Engineer: The target is a PqqD family protein from Methylococcus, possibly one domain of it: MTEETGLSNYRTIAIPEPVVFEKVGEETVLLNLDTGFYFGLNPVGSRMWELLVATKNPASVLASMREEYDVDDDVLERDLANLIRDLAEKKLIELE

The starting design is an 85-residue minibinder: PSEAERRERIRRLRERLFHEFMELFREARKTNPKLDILHAALMNGNGTMKEFLEYAIEFLKAIGGDEGTKELLRVAEELLEAFKQ

The two are predicted to dock like this:
């Protein structure tokens, strides 16, 4: 269940066509081929990204993360919200 | 070639470089923990294509290797040179 923060929209996200990504170990590097910005994700962020790609639904991502990580729900939700904000600001995702 | 055609060629080279570099980097890290420093630099760079190219070139020169690695280095150098034009 999500809270009314950076996840206030249960809407889907979209991955812009020029965004590419590769996993290196447990981390991920994203690149927008048009803007030239790249962004590195630590292991937790990398897993969030995998789930965002698979589901495109932040609420689903949060639910899965809560099953996989022994961390306070508030911390996971805040971290996911921060990630989504950062990705949107860099044109690595779009909020629908 | 038109401006649009040149932009599309650059985009394809960027995409090729990104995926091929990451594959080589992923494999090399399995057997070379000294690449962790370069990995950290990549993850903490300022996030521009120019800086990505600079990291990729440094890495490709450091590992050396077969003709595939040398060709990828040439692609990276071509893309970086385009920033100087």
């Amino acid at each position: 269940m999500t809270e009314e923060t950076g996840l206030s929209n249960y809407r889907t996200i979209a991955i812009p066509e020029p965004v590419v990504f590769e996993k290196v170990g447990e981390e991920t590097v994203l690149l927008n081929l048009d803007t030239g910005f790249y962004f590195g994700l630590n292991p937790v962020g990398s897993r969030m990204w995998e789930l965002l790609v698979a589901t495109k639904n932040p609420a689903s991502v949060l639910a899965s993360m809560r099953e996989e990580y022994d961390v306070d729900d508030d911390v996971l939700e805040r971290d996911l919200a921060n990630l989504i904000r950062d990705l949107a600001e860099k044109k690595l995702i779009e909020l629908e | 070639p038109s401006e649009a055609e040149r932009r599309e060629r650059i985009r394809r080279l960027r995409e090729r470089l990104f995926h091929e570099f990451m594959e080589l980097f992923r494999e090399a890290r399995k057997t070379n923990p000294k690449l962790d420093i370069l990995h950290a630099a990549l993850m903490n760079g300022n996030g521009t294509m120019k800086e990505f190219l600079e990291y990729a070139i440094e890495f490709l020169k450091a590992i050396g290797g077969d003709e595939g690695t040398k060709e990828l280095l040439r692609v990276a150098e071509e893309l970086l040179e385009a920033f100087k034009q």

How does it sit?

Analyst: Its first two helices lie against the target's strands. Binder Phe18, Met22 and Leu42 cover a nonpolar patch around target Val29, while binder Arg11 forms salt bridges with target Glu17 and Asp34. Binder Gly47 and Met49 make backbone hydrogen bonds to target Tyr38 and Gly36. All structures and binding effects here are computational predictions, not experimental measurements.

Engineer: What's your verdict on the binder mutation Met22Phe: a help, a hindrance, or neither?

Analyst: A predicted help, so it becomes the baseline, the design to beat. Phenylalanine keeps methionine's contacts with target Glu22 and Val29 and also reaches Val24. The broad ring probably covers those valines more fully.

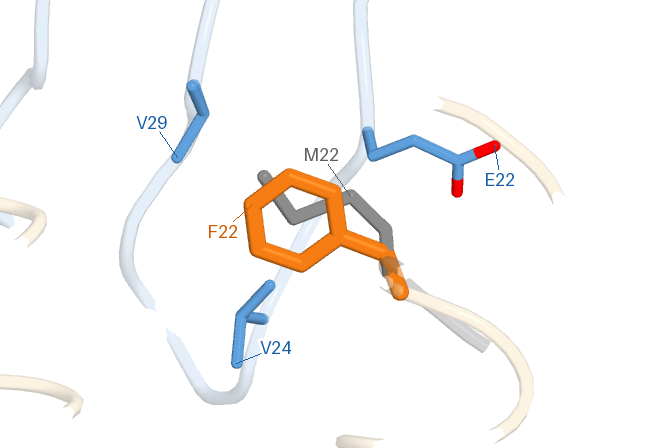
Met22Phe beside target Glu22, Val24 and Val29, with the old side chain gray, the new one orange and target residues blue. Each close-up shows one of several predicted models, with close polar atoms joined by dashes; the text counts only contacts that most of the models share.

Engineer: Is His19Arg bad news for binding?

Analyst: No, the prediction is neutral, and the baseline stays. Histidine hydrogen-bonds to target Glu22 and rests against it, whereas arginine only grazes it. That bond appears dispensable in this design.

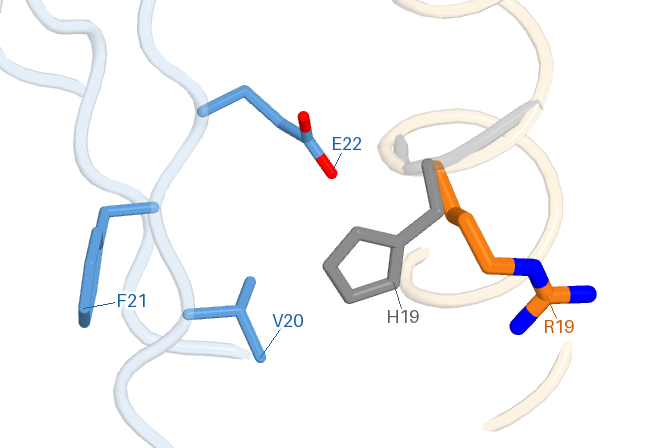
His19Arg with target Val20, Phe21 and Glu22.

Engineer: Is Phe22His with Asn46Gln predicted to strengthen or weaken binding?

Analyst: To weaken it. Histidine keeps the old ring's partners and adds a hydrogen bond to target Tyr38, but the backbone of binder Leu42 loses its own bond to that tyrosine. Binder position 46 trades a faint contact with target Tyr38 for one with Lys90. A polar ring may suit the valines poorly, though this trial cannot separate the mutations.

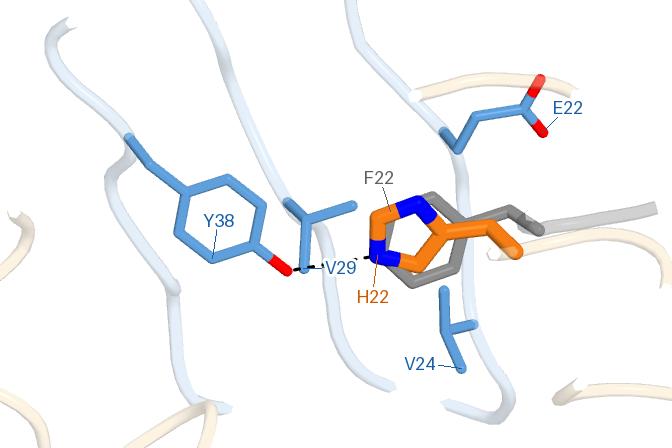
Phe22His with target Glu22, Val24, Val29 and Tyr38.

Engineer: Would Phe18Trp be a gain or a loss?

Analyst: A large predicted loss. Tryptophan still touches target Val20, Phe21, Glu22, Val29 and Leu31, and adds Leu30, so the contacts alone don't explain it. The larger ring may fit this site awkwardly.

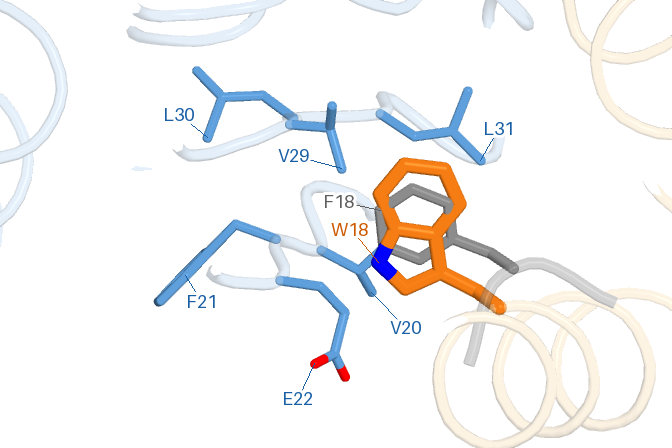
Phe18Trp among target Val20, Phe21, Glu22, Val29, Leu30 and Leu31.

Engineer: Does Glu15Gln help, hinder, or do neither?

Analyst: Neither, really, in the prediction, so it isn't kept. Both side chains lie against target Leu33, which suggests that this contact doesn't need the negative charge.

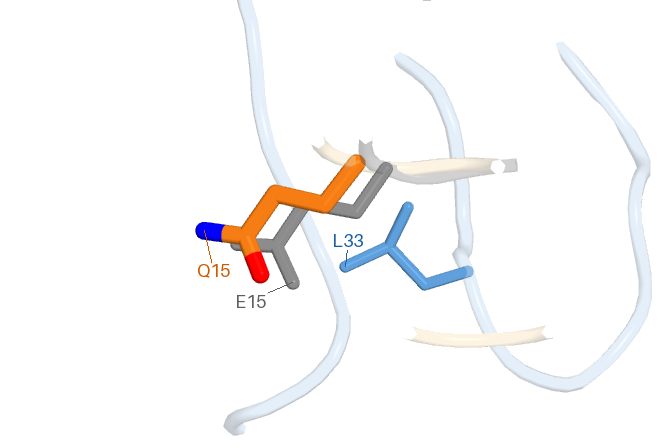
Glu15Gln beside target Leu33.

Engineer: Frankly, is Phe18Tyr bad news?

Analyst: No, good news: predicted binding rises, and this is the new baseline. The ring keeps most of its packing, and tyrosine adds hydrogen bonds to the backbone of target Val20 and Val29. Its hydroxyl plausibly satisfies polar backbone groups beside a nonpolar patch. The pose also shifts, bringing binder Arg6 to target Glu17 and Asp34, so the benefit may not be wholly local.

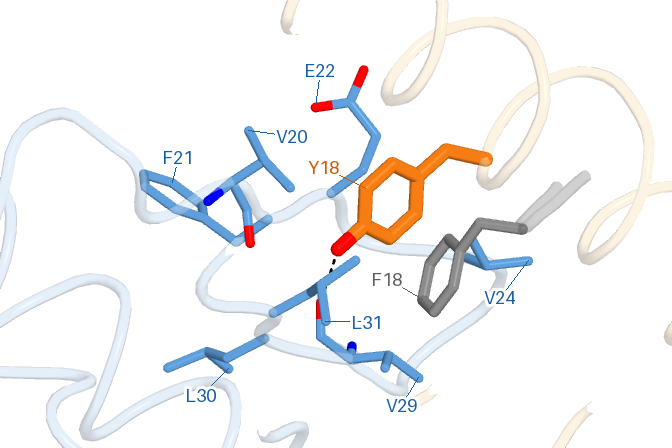
Phe18Tyr, with the old binder laid onto the new pose, near target Val20, Phe21, Glu22, Val29 and Leu31.

Engineer: On this baseline, is His19Arg expected to strengthen or weaken binding?

Analyst: To weaken it greatly. Histidine hydrogen-bonds to target Glu22, but the variant can't be placed reliably on the target, so arginine's contacts are unknown. A mutation tolerated in one design can be costly in a close relative.

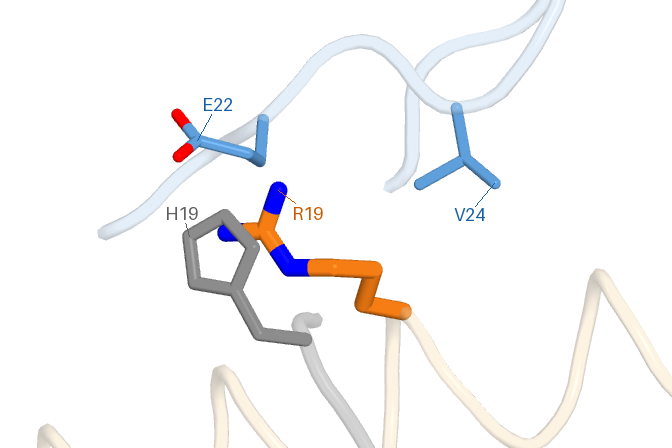
His19Arg, with the variant laid onto the earlier design's pose, near target Glu22 and Val24.

Engineer: Would Met43Lys plus Gly47Phe be a gain or a loss?

Analyst: A computed loss. Lysine makes a salt bridge with target Glu27 but gives up methionine's packing against Gly40 and Leu41. Phenylalanine leans on target Tyr38 in place of glycine's backbone hydrogen bond, and the binder shifts. Either exchange could be responsible.

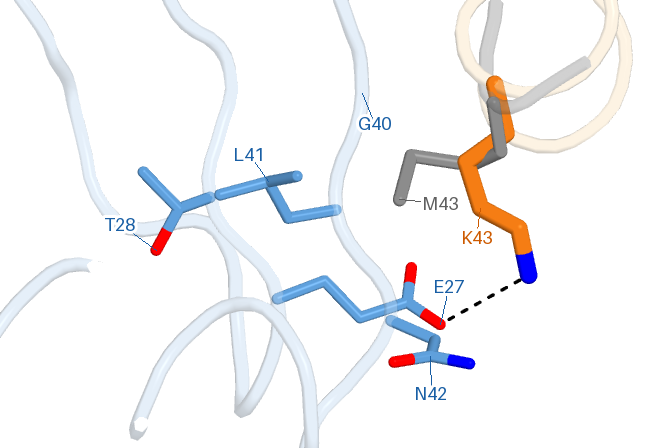
Met43Lys near target Glu27, Gly40 and Leu41.

Engineer: Your verdict on Phe22Ile with His39Trp: help, hindrance, or neither?

Analyst: A predicted help, and both enter the baseline. Isoleucine touches target Glu22 and Val29 but leaves Val24. Tryptophan keeps histidine's hydrogen bond to target Glu27 while covering Val24 and Val29, as a large ring with an NH donor can. Binder Arg11 also takes over the salt bridges from Arg6. The smaller and larger side chains may complement each other, but neither can be credited alone.

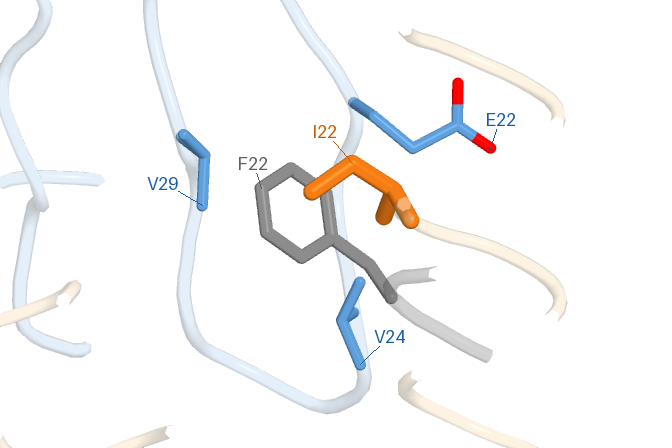
Phe22Ile with target Glu22, Val24 and Val29.

Engineer: Is Arg11Gln with Glu15Arg bad news for binding?

Analyst: Yes, modelled binding suffers. Glutamine hydrogen-bonds to target Asp34 but cannot reproduce the salt bridges to Glu17 and Asp34. The new Arg15 keeps target Leu33 and loses Val20. Lost charge pairing is a plausible cause, though the mutations aren't tested separately.

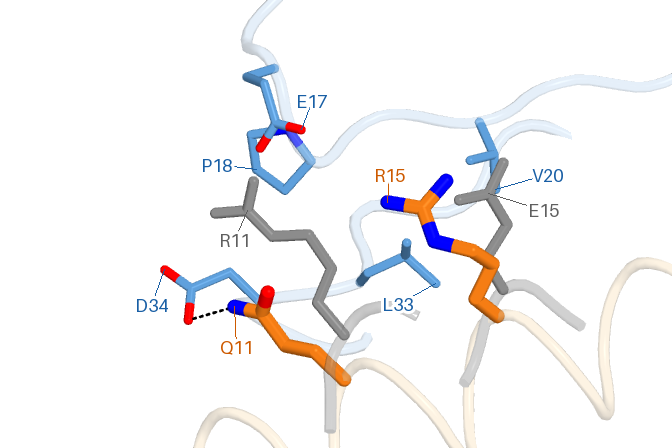
Arg11Gln and Glu15Arg with target Glu17, Pro18, Val20, Leu33 and Asp34.

Engineer: Is Tyr18Arg predicted to strengthen or weaken binding?

Analyst: To weaken it sharply. Arginine gains a salt bridge with target Glu22 and still touches Val20 and Leu31, but the Phe21 contact and the hydrogen bonds to the target backbone disappear. A charge pair seems a poor substitute for a ring in this largely nonpolar site.

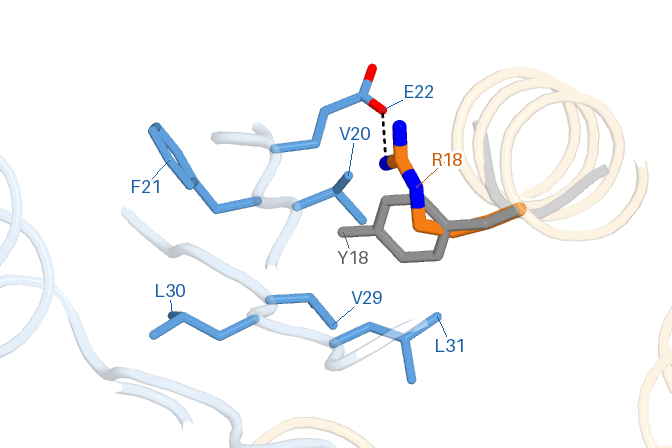
Tyr18Arg among target Val20, Phe21, Glu22, Val29 and Leu31.

Engineer: Would Glu15His be a gain or a loss?

Analyst: A large loss, as modelled. Glutamate now spans target Val20 and Leu33, while histidine touches only Leu33. Binder His19 also loses its hydrogen bond to target Glu22. Since glutamine is tolerated earlier, a flexible side chain of glutamate's length may matter more than its charge.

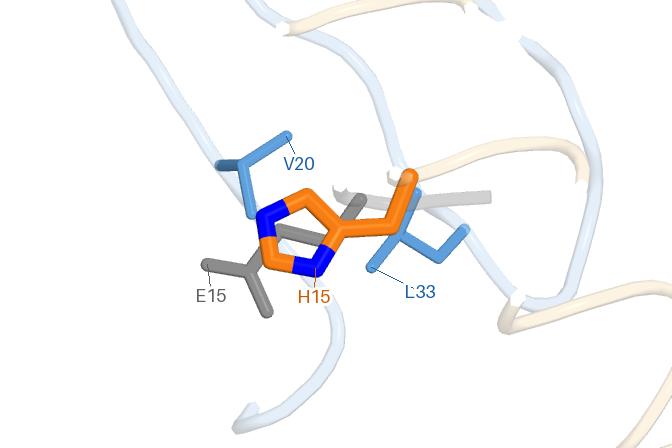
Glu15His beside target Val20 and Leu33.

Engineer: How do you judge Glu15Pro with Phe83Trp: help, hindrance, or neither?

Analyst: A major predicted hindrance. Proline keeps target Leu33 but loses Val20, while tryptophan adds Leu33 to phenylalanine's contacts with target Leu31 and Gly36. Binder Arg11 loses its salt bridges. Proline lacks a backbone NH and may distort the first helix, though the bulkier tryptophan could contribute too.

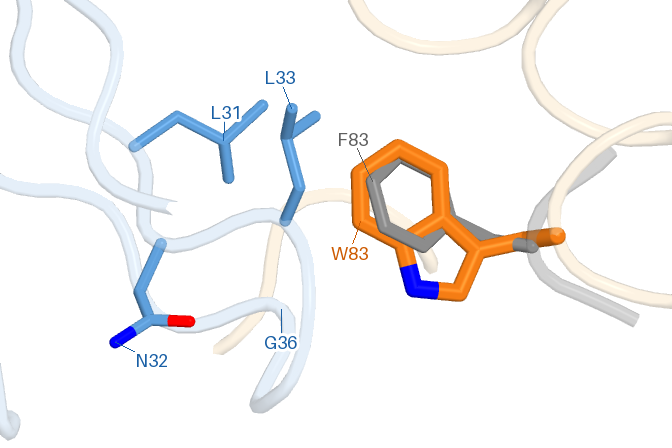
Phe83Trp with target Leu31, Asn32, Leu33 and Gly36.

Engineer: With Ile22 and Trp39 in the binder, is His19Arg bad news?

Analyst: Yes, predicted binding falls. Arginine turns the hydrogen bond with target Glu22 into a salt bridge, but binder Tyr18 loses target Phe21, and binder Ile22 loses target Val29. Accommodating the longer side chain may disturb its neighbours, at a cost that depends on the surrounding design.

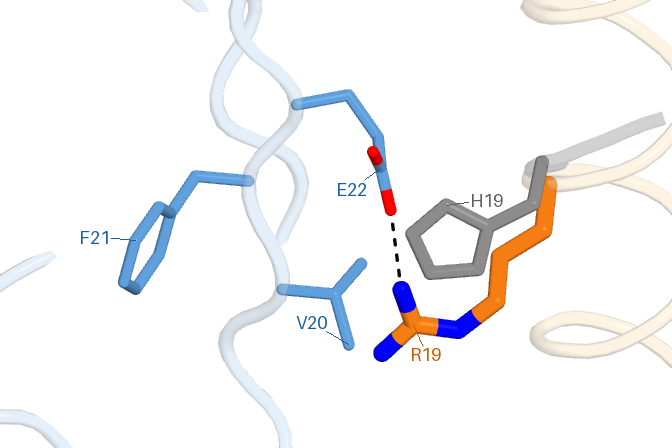
His19Arg near target Val20, Phe21 and Glu22.

Engineer: Should Leu42Lys with Phe83Asp strengthen or weaken binding?

Analyst: It's predicted to weaken it severely. Leucine sits against target Val29 and Tyr38, and phenylalanine against target Leu31 and Gly36. Neither replacement holds a consistent contact. Charged groups probably favor water over these nonpolar surfaces, but each mutation's share is unknown.

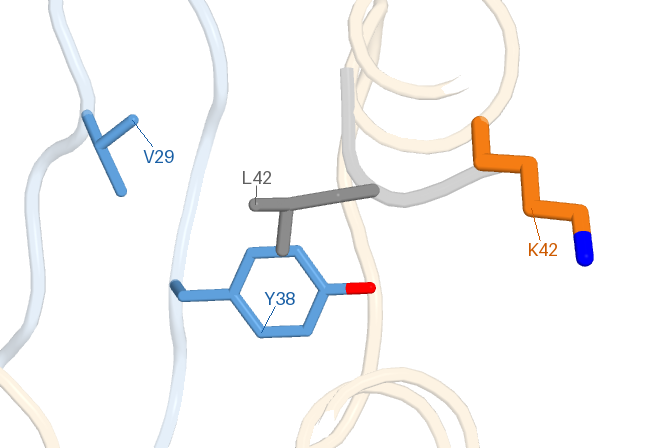
Leu42Lys beside target Val29 and Tyr38.

Engineer: Would Tyr18Phe plus Phe83Leu be a gain or a loss?

Analyst: Neither one, by prediction, and the baseline stands. Phenylalanine gives up tyrosine's hydrogen bonds but adds packing against target Val29 and Leu30. Leucine doesn't maintain the contacts with target Leu31 and Gly36. The hydroxyl and the Phe83 ring therefore seem dispensable in this combination, although opposing effects could be cancelling.

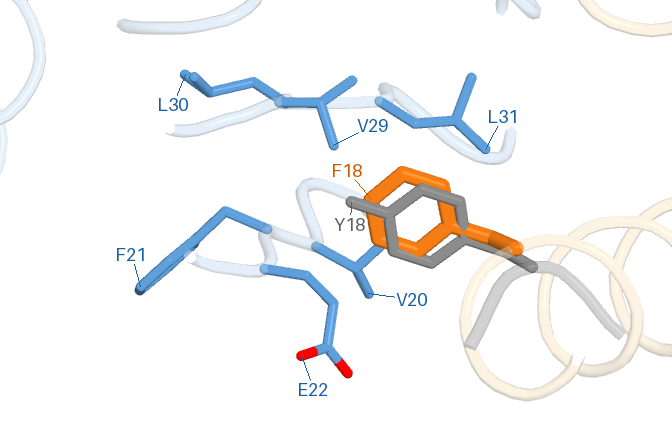
Tyr18Phe among target Val20, Phe21, Glu22, Val29, Leu30 and Leu31.

Engineer: Is Met43Ile a help, a hindrance, or neither?

Analyst: Neither, as computed, so methionine stays. The shorter, branched isoleucine retains target Glu27 but no longer reaches Gly40 or Leu41. Binder Gly45 gains a backbone hydrogen bond with target Gly40, which may compensate.

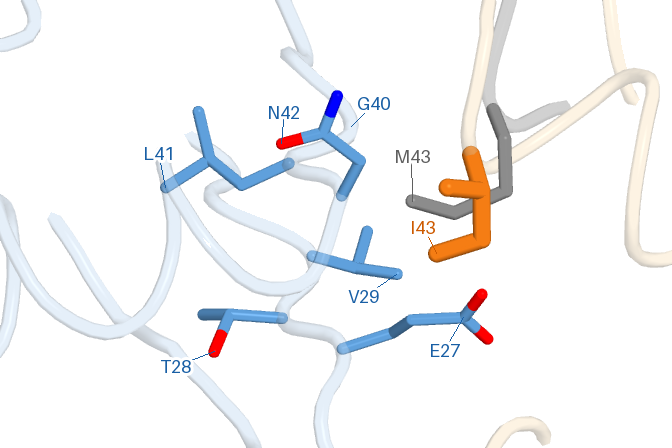
Met43Ile near target Glu27, Gly40 and Leu41.

Engineer: Plainly, is Arg14Ile bad news?

Analyst: Yes, binding is expected to suffer. Both residues touch target Leu33, but only arginine hydrogen-bonds to its backbone. Isoleucine's side chain has no donor, so it probably holds this target loop less well.

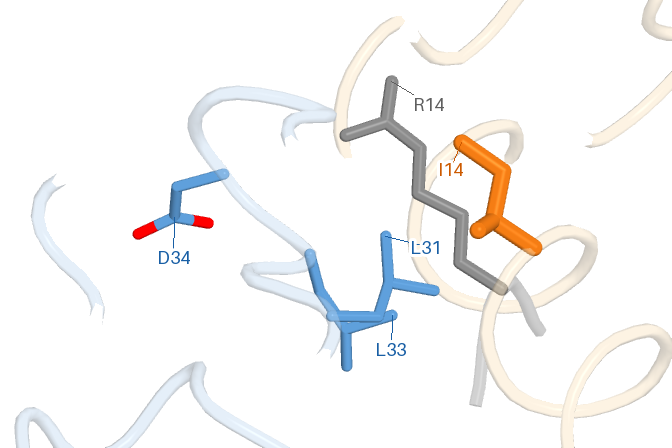
Arg14Ile with target Leu31, Leu33 and Asp34.

Engineer: Is Tyr18Met predicted to strengthen or weaken binding?

Analyst: To weaken it greatly. Methionine touches target Val20, Val29 and Leu31, but loses Phe21, Glu22 and the backbone hydrogen bonds. Binder Ile22 also comes away from target Glu22 and Val29. Being nonpolar is apparently not enough here without the flat ring.

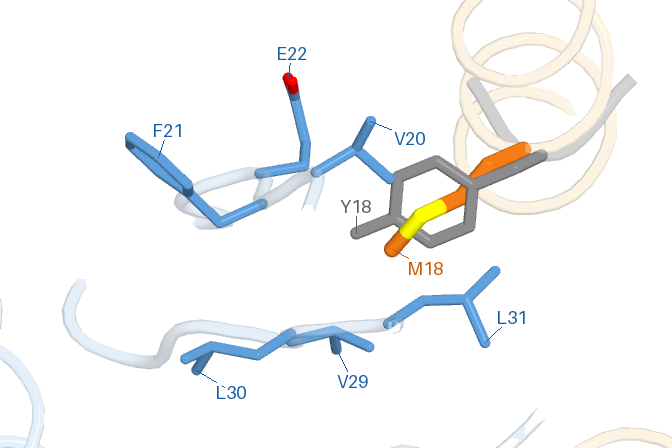
Tyr18Met among target Val20, Phe21, Glu22, Val29 and Leu31.

Engineer: Which design comes out best overall?

Analyst: The one carrying Phe18Tyr, Met22Ile (by way of phenylalanine) and His39Trp. It is predicted to bind far better than the start, with a confidently modelled interface. Its sequence is: PSEAERRERIRRLRERLYHEFIELFREARKTNPKLDILWAALMNGNGTMKEFLEYAIEFLKAIGGDEGTKELLRVAEELLEAFKQ

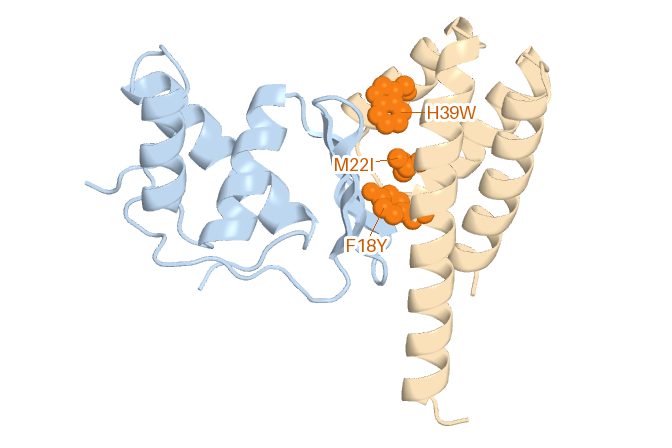
The whole final complex, with the target pale blue, the binder pale orange and side chains that differ from the start as orange spheres.

Engineer: So what does this target want from a binder?

Analyst: The predictions favor well-fitted nonpolar cover over target Val20, Val24, Val29, Leu31 and Tyr38. Binder position 18 does best with a single aromatic ring: tyrosine wins the direct comparison, while phenylalanine remains workable. Binder Ile22 and Trp39 are favored as a pair, with Leu42, Met49 and Phe52 extending the cover. Position 43 accepts methionine or isoleucine.

Around that patch, they favor polar anchors: binder Arg11 for target Glu17 and Asp34, binder Arg14 for the backbone of target Leu33, binder His19 for target Glu22, and binder Trp39 for target Glu27. Glutamate suits binder position 15, as does glutamine where tested.

They argue against tryptophan, methionine or arginine at binder position 18, histidine at 15, isoleucine at 14 and arginine at 19. Paired mutations also caution against proline in the first helix and charges at 42 and 83. An added salt bridge that comes with lost packing is a trade these predictions repeatedly disfavor.